The surface in question belongs to a phosphoesterase from Syntrophomonadaceae, possibly one domain of a larger protein. It spans a helical stretch, the neighboring strands and a loop, and mixes basic side chains with hydrophobic ones. The binder is a nanobody, and both chains are numbered sequentially, without an antibody numbering scheme. All structures and outcomes here are computed rather than measured, and real binding may differ.

Target: MKIAVTGDTHGQVDKILKAIKKQQVDVIIFTGDYVRDARFLEEKLQLPVFSVAGNCDARGEEQQERQIELAQKKFFVTHGHRLYVKRGLQSLYYRAQEVEAQVAIFGHTHTPFCQEVEGIWLINPGSPTYPRGLNPKETYVIINVENNRIFPMVLSLN

Starting nanobody: EVQLQASGGGFVQPGGSLRLSCAASGATLIVLASGWFRQAPGKEREFVSAISYSFFPFHYYADSVKGRFTISRDNSKNTVYLQMNSLRAEDTATYYCAWEFIDDSGDSRIYWGQGTQVTVSS

The starting design, which the model cannot place reliably on the target, is the first incumbent. Replacements are always in the binder, and each variant is built on the incumbent and compared with it.

A33M+S34W scores below the incumbent. Both replacements add bulk to CDR1, but the placement is uncertain before and after, so no contact explains the drop.

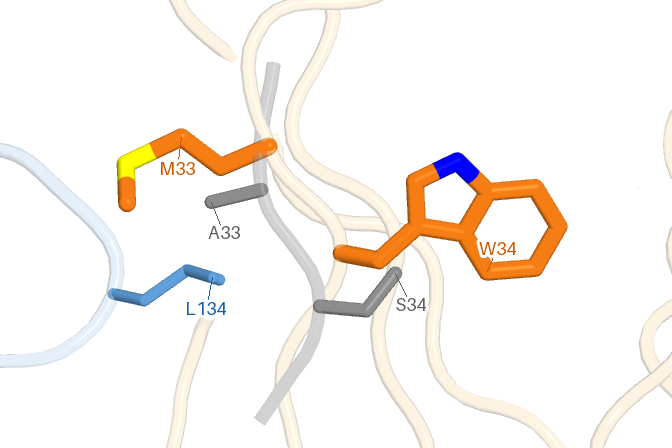
A33M and S34W near target Leu134, with old side chains in gray, new ones in orange and target residues in blue. These views use one predicted model apiece and draw its polar contacts as dashes; some don't hold up in repeat predictions, and the text doesn't count them.

I30K+G106D scores far above the start and becomes the incumbent. A defined complex appears, with both new residues meeting target Arg87. Lys30 in CDR1 lies against it and hydrogen-bonds to its backbone, while Asp106 in CDR3 forms a salt bridge with it. Pairing a carboxylate with the arginine plausibly anchors the loop, though the two replacements are not tested apart.

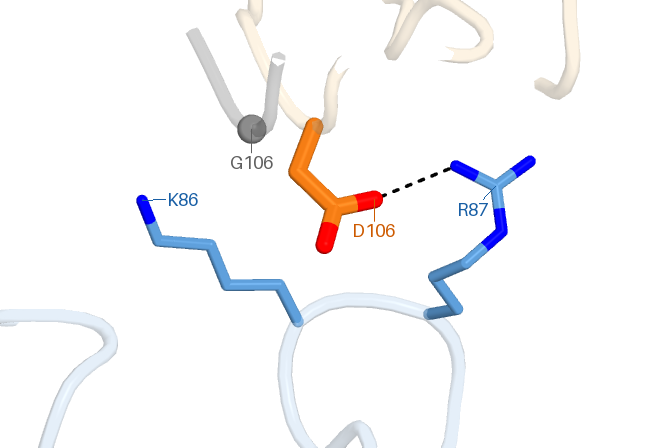
G106D with target Lys86 and Arg87.

S34P+F58L+A98K is computed to be strongly unfavorable. The binder no longer settles in one position. Phe58 in CDR2 had rested on target Phe113 and Gln115, while Ser34 and Ala98 grazed target Leu134. The lost aromatic ring, a backbone-constraining proline or a charge beside the leucine could each be responsible.

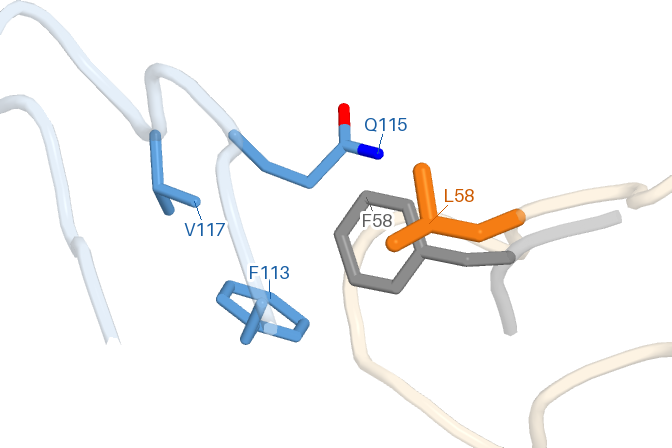
F58L laid onto the earlier design's pose, with target Phe113, Gln115 and Val117.

S54L+F58Y+I102V scores below the incumbent. In CDR2, Leu54 keeps the serine's contacts with target Leu89 and Phe113 but loses its backbone-to-backbone hydrogen bond with Leu89. Tyr58 retains the ring contacts and adds a hydrogen bond to the backbone of target Cys114. In CDR3, Ile102 had leaned on target Lys86, whereas the shorter valine only skims Lys86 and Arg87. The losses may outweigh the new bond and an added contact between binder Glu100 and target Gly133.

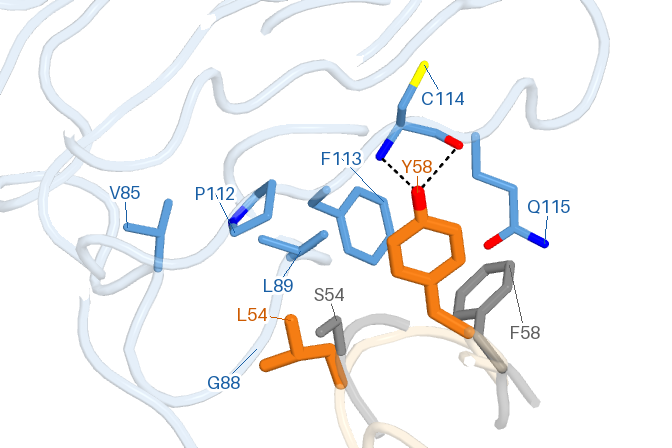
S54L and F58Y with target Leu89, Phe113, Cys114 and Gln115.

With A50Y+I102Q+D104Q, the design scores far below the incumbent. Its placement becomes unreliable. Ala50 had no lasting target contact, so tyrosine there may simply lack room. The glutamines also remove the hydrophobic side chain against target Lys86 and a negative charge near Arg87.

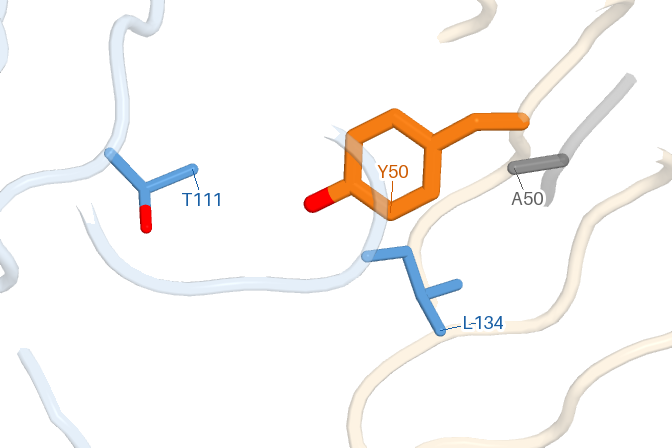
A50Y with target Thr111 and Leu134.

A98V+W99Y is computed to be unfavorable. Val98 at the base of CDR3 makes fuller contact with target Leu134 than alanine did, and Tyr99 brushes it as lightly as tryptophan did. The contacts do not explain the decline.

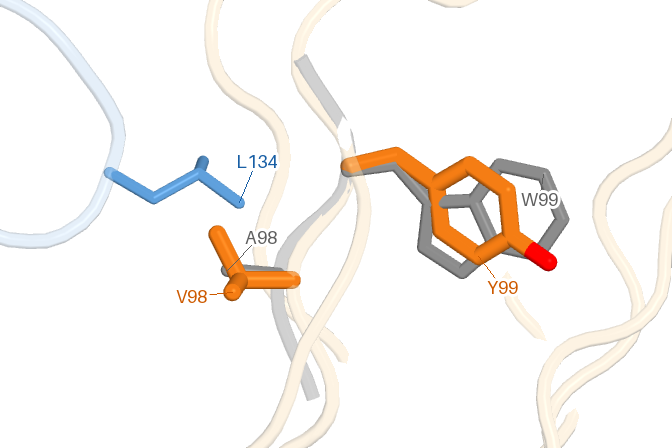
A98V and W99Y with target Leu134.

S34H+S54Y+E100F also scores below the incumbent. His34 stays at the fringe of target Leu134, and Tyr54 preserves the serine's contacts, including the backbone bond to Leu89. Phe100 adds target Gly133 to the glutamate's contact with Leu134, and binder Phe56 reaches target Glu118. Here too, more contact fails to give a better design, for no evident reason.

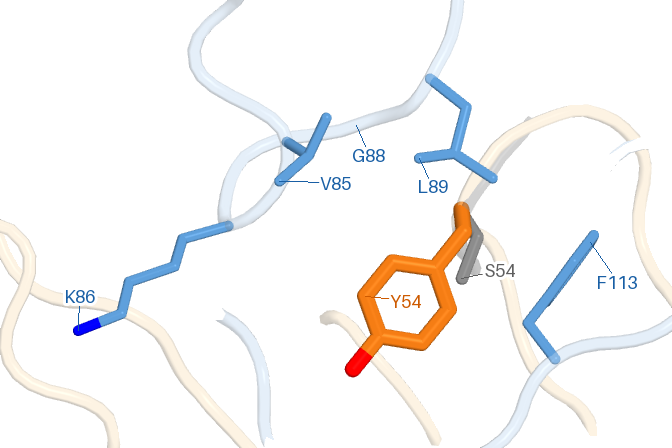
S54Y with target Gly88, Leu89 and Phe113.

F55Y+E100W is computed to be highly unfavorable. The model loses confidence in the complex. Phe55 in CDR2 had nestled among target Leu89, Gln90, Tyr93 and Val117, a largely nonpolar site that may not accommodate a hydroxyl. Tryptophan at 100 could equally crowd target Leu134.

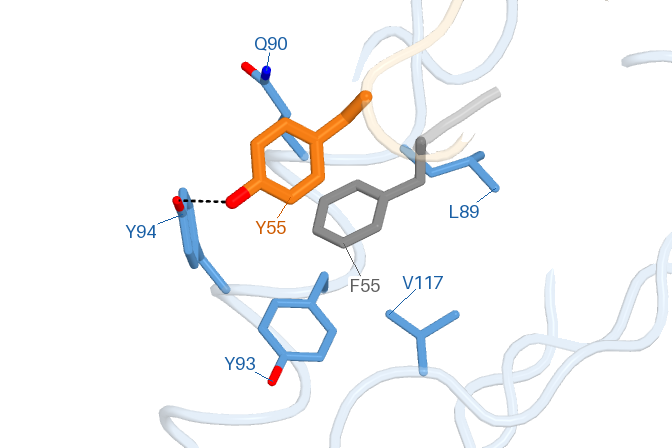
F55Y with target Leu89, Gln90, Tyr93 and Val117.

L32P+S54T scores far below the incumbent. Pro32 gives up the leucine's faint contact with target Lys86. Thr54 still touches target Leu89 and Phe113, but the backbone bond to Leu89 disappears, as does binder Phe55's contact with that residue. Proline and the branched threonine both restrict the backbone, so either might shift CDR2 out of position.

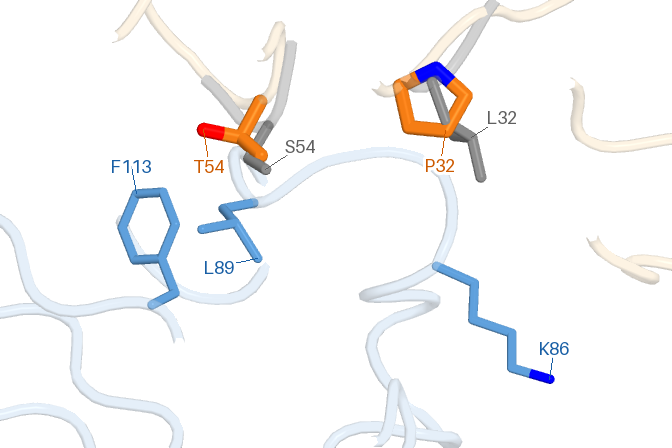
S54T and L32P with target Lys86, Leu89 and Phe113.

The combination F56W+A98G+D104G is computed to be unfavorable. Trp56 keeps the phenylalanine's contact with target Val117, reaches Tyr93 and hydrogen-bonds to Glu118, while both glycines remain peripheral. Elsewhere, Phe55 leaves target Leu89, Ile102 leaves Lys86, and Asp103 loses a backbone hydrogen bond to Arg87. A larger ring and a more flexible CDR3 may buy new contacts at the expense of more useful ones.

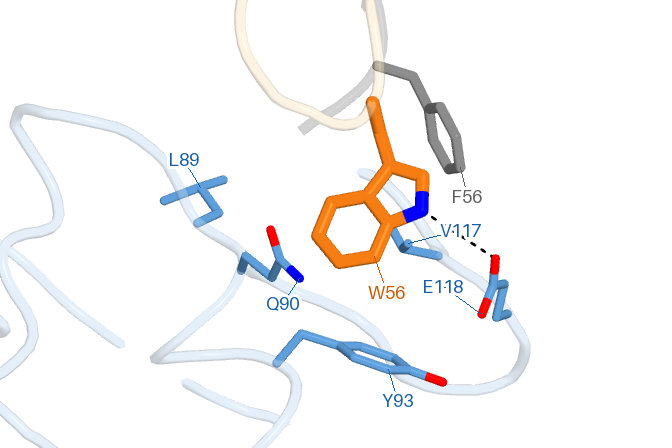
F56W with target Tyr93, Val117 and Glu118.

K30D+G35H scores well below the incumbent, a large drop. No dependable arrangement remains. Aspartate might seem suited to target Arg87, but Lys30 was bonding to the arginine's backbone, and a short acid cannot donate that bond from its side chain. Histidine also adds bulk where Gly35 just reached target Leu134.

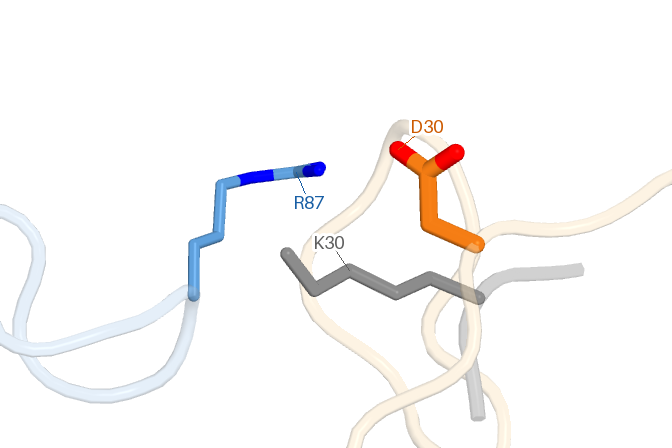
K30D with target Arg87.

G35Y+I110L is computed to be strongly unfavorable. The binding position is again unresolved. Ile110 in CDR3 had pressed against target Leu134, and leucine changes that shape. Since both variants with a ring at 35 lose the complex, I suspect this position needs to stay small, though neither isolates it.

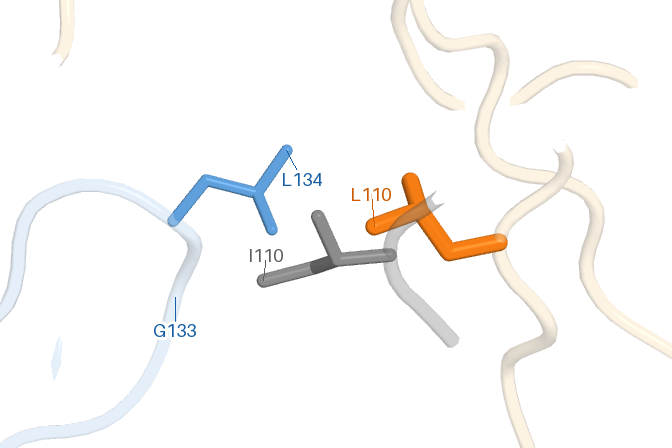
I110L with target Gly133 and Leu134.

S54L+F58Y scores above the incumbent and takes its place. Leu54 lets go of target Phe113 but keeps both its contact and its backbone bond with Leu89. Tyr58 lies against Phe113 and Cys114, and hydrogen-bonds to the Cys114 backbone, a use for the added hydroxyl. Binder Phe55 gains target Leu122, the Pro57 backbone bonds to Gln115, and Tyr60 bonds to the backbone of Pro112. The earlier variant with this pair differs only by I102V, so valine is costly in that setting.

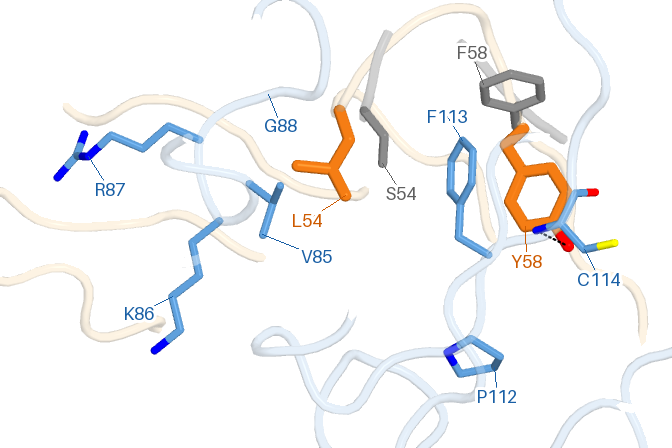
S54L and F58Y with target Gly88, Pro112, Phe113 and Cys114.

L32V+Y53L scores about level with the incumbent and is not kept. Val32 grazes target Lys86 as leucine did, and position 53 stays clear of the target with either residue. Both appear to tolerate these smaller hydrophobic side chains.

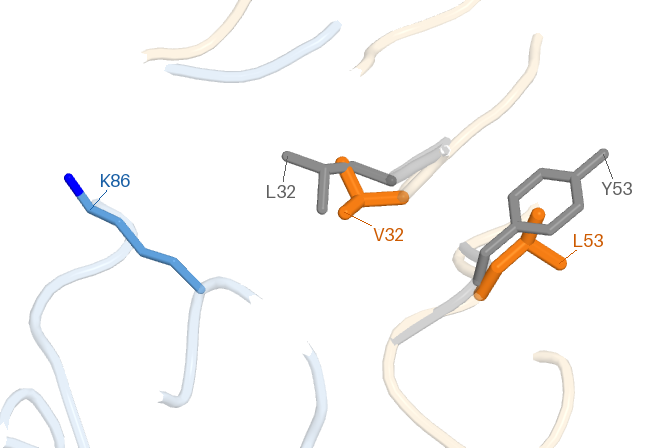
L32V and Y53L with target Lys86.

V31P+P57D+I102V is computed to be favorable and becomes the incumbent. Position 31 makes no persistent contact before or after, Asp57 drops the proline's backbone bond to target Gln115, and Val102 loosens the contact with Lys86 and Arg87. Tyr58 also loses Phe113 and Cys114, including the hydrogen bond. In return, framework Phe37 meets target Asn135, and Asp106 settles against Arg87. The contacts explain this gain poorly. Altered loop conformations may contribute, and the earlier cost of Val102 either depends on context or is outweighed.

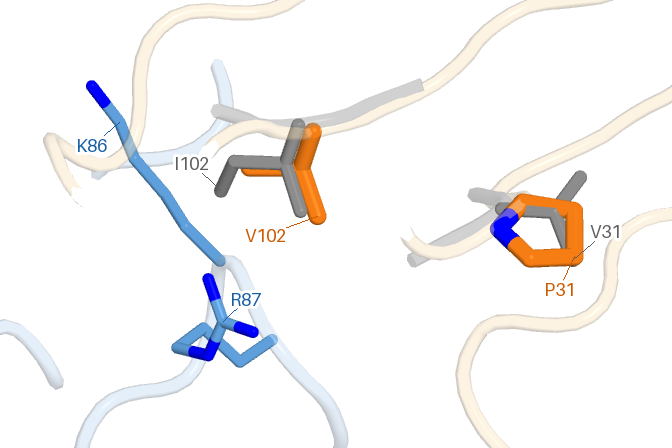
I102V and V31P with target Lys86 and Arg87.

Y58W+V102M is computed to be roughly neutral, so the incumbent stays. Trp58 adds target Phe113 to the tyrosine's contact with Gln115, Met102 reaches farther onto Arg87, and binder Tyr60 bonds to Gln115. However, Asp103 loses its backbone bond to Arg87 and Asp106 its close fit against it. Gains and losses seem to cancel.

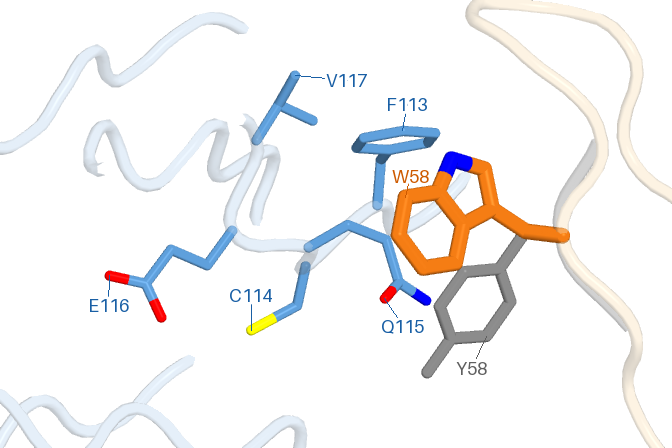
Y58W with target Phe113 and Gln115.

P31T+L32Y+S52M scores far below the incumbent. Thr31 remains away from the target, Tyr32 presses more fully on target Lys86, and Met52 trades the serine's slight contact with Phe113 for Thr111. Tyr58 regains Phe113, and Asp106 makes a backbone hydrogen bond with Lys86. Yet Leu54 loses target Gly88 and its backbone bond with Leu89, and Phe56 leaves Val117. The larger side chains probably displace CDR2.

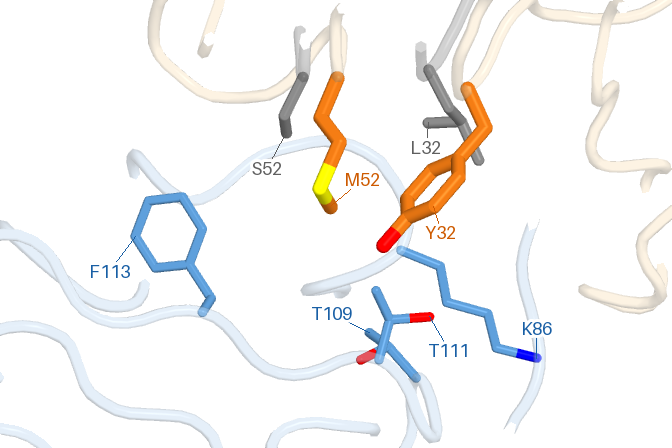
L32Y and S52M with target Lys86, Thr111 and Phe113.

The best design overall carries I30K+V31P+S54L+P57D+F58Y+I102V+G106D. It scores far above the start, and its predicted interface is confident.

Final nanobody: EVQLQASGGGFVQPGGSLRLSCAASGATLKPLASGWFRQAPGKEREFVSAISYLFFDYHYYADSVKGRFTISRDNSKNTVYLQMNSLRAEDTATYYCAWEFVDDSDDSRIYWGQGTQVTVSS

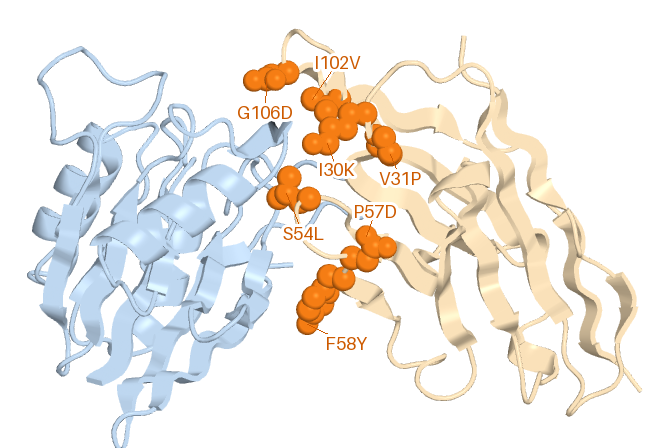
The final complex, with the target in pale blue, the binder in pale orange and side chains that differ from the start as orange spheres.

The predictions favor a binder that holds three parts of this target. At target Arg87, they favor an acid at binder position 106 for the salt bridge, supported by a backbone hydrogen bond from Asp103. Lys30 arrives together with that acid, but is not among the final design's main contacts.

Across the helix and strands, they favor a hydrophobic, aromatic CDR2. Leu54 touches target Gly88, Leu89 and Phe113 and pairs its backbone with Leu89. Phe55 sits among target Leu89, Gln90, Tyr93, Val117 and Leu122, with Phe56 on Val117 and Tyr58 on Gln115. At the target's loop, a mostly nonpolar surface is preferred: binder Ala33, Phe37, Glu100 and Ile110 surround Leu134, while framework Phe37 and Phe47 meet Asn135.

The predictions disfavor losing the backbone bond to target Leu89 or pulling Phe55 away from that residue, since every variant that does either scores below its incumbent. They also argue against bulky replacements at binder positions 33 to 35 and 100, although these are tested only in combinations. Added contacts tend not to help when they disturb the hold on target Arg87 or Leu89.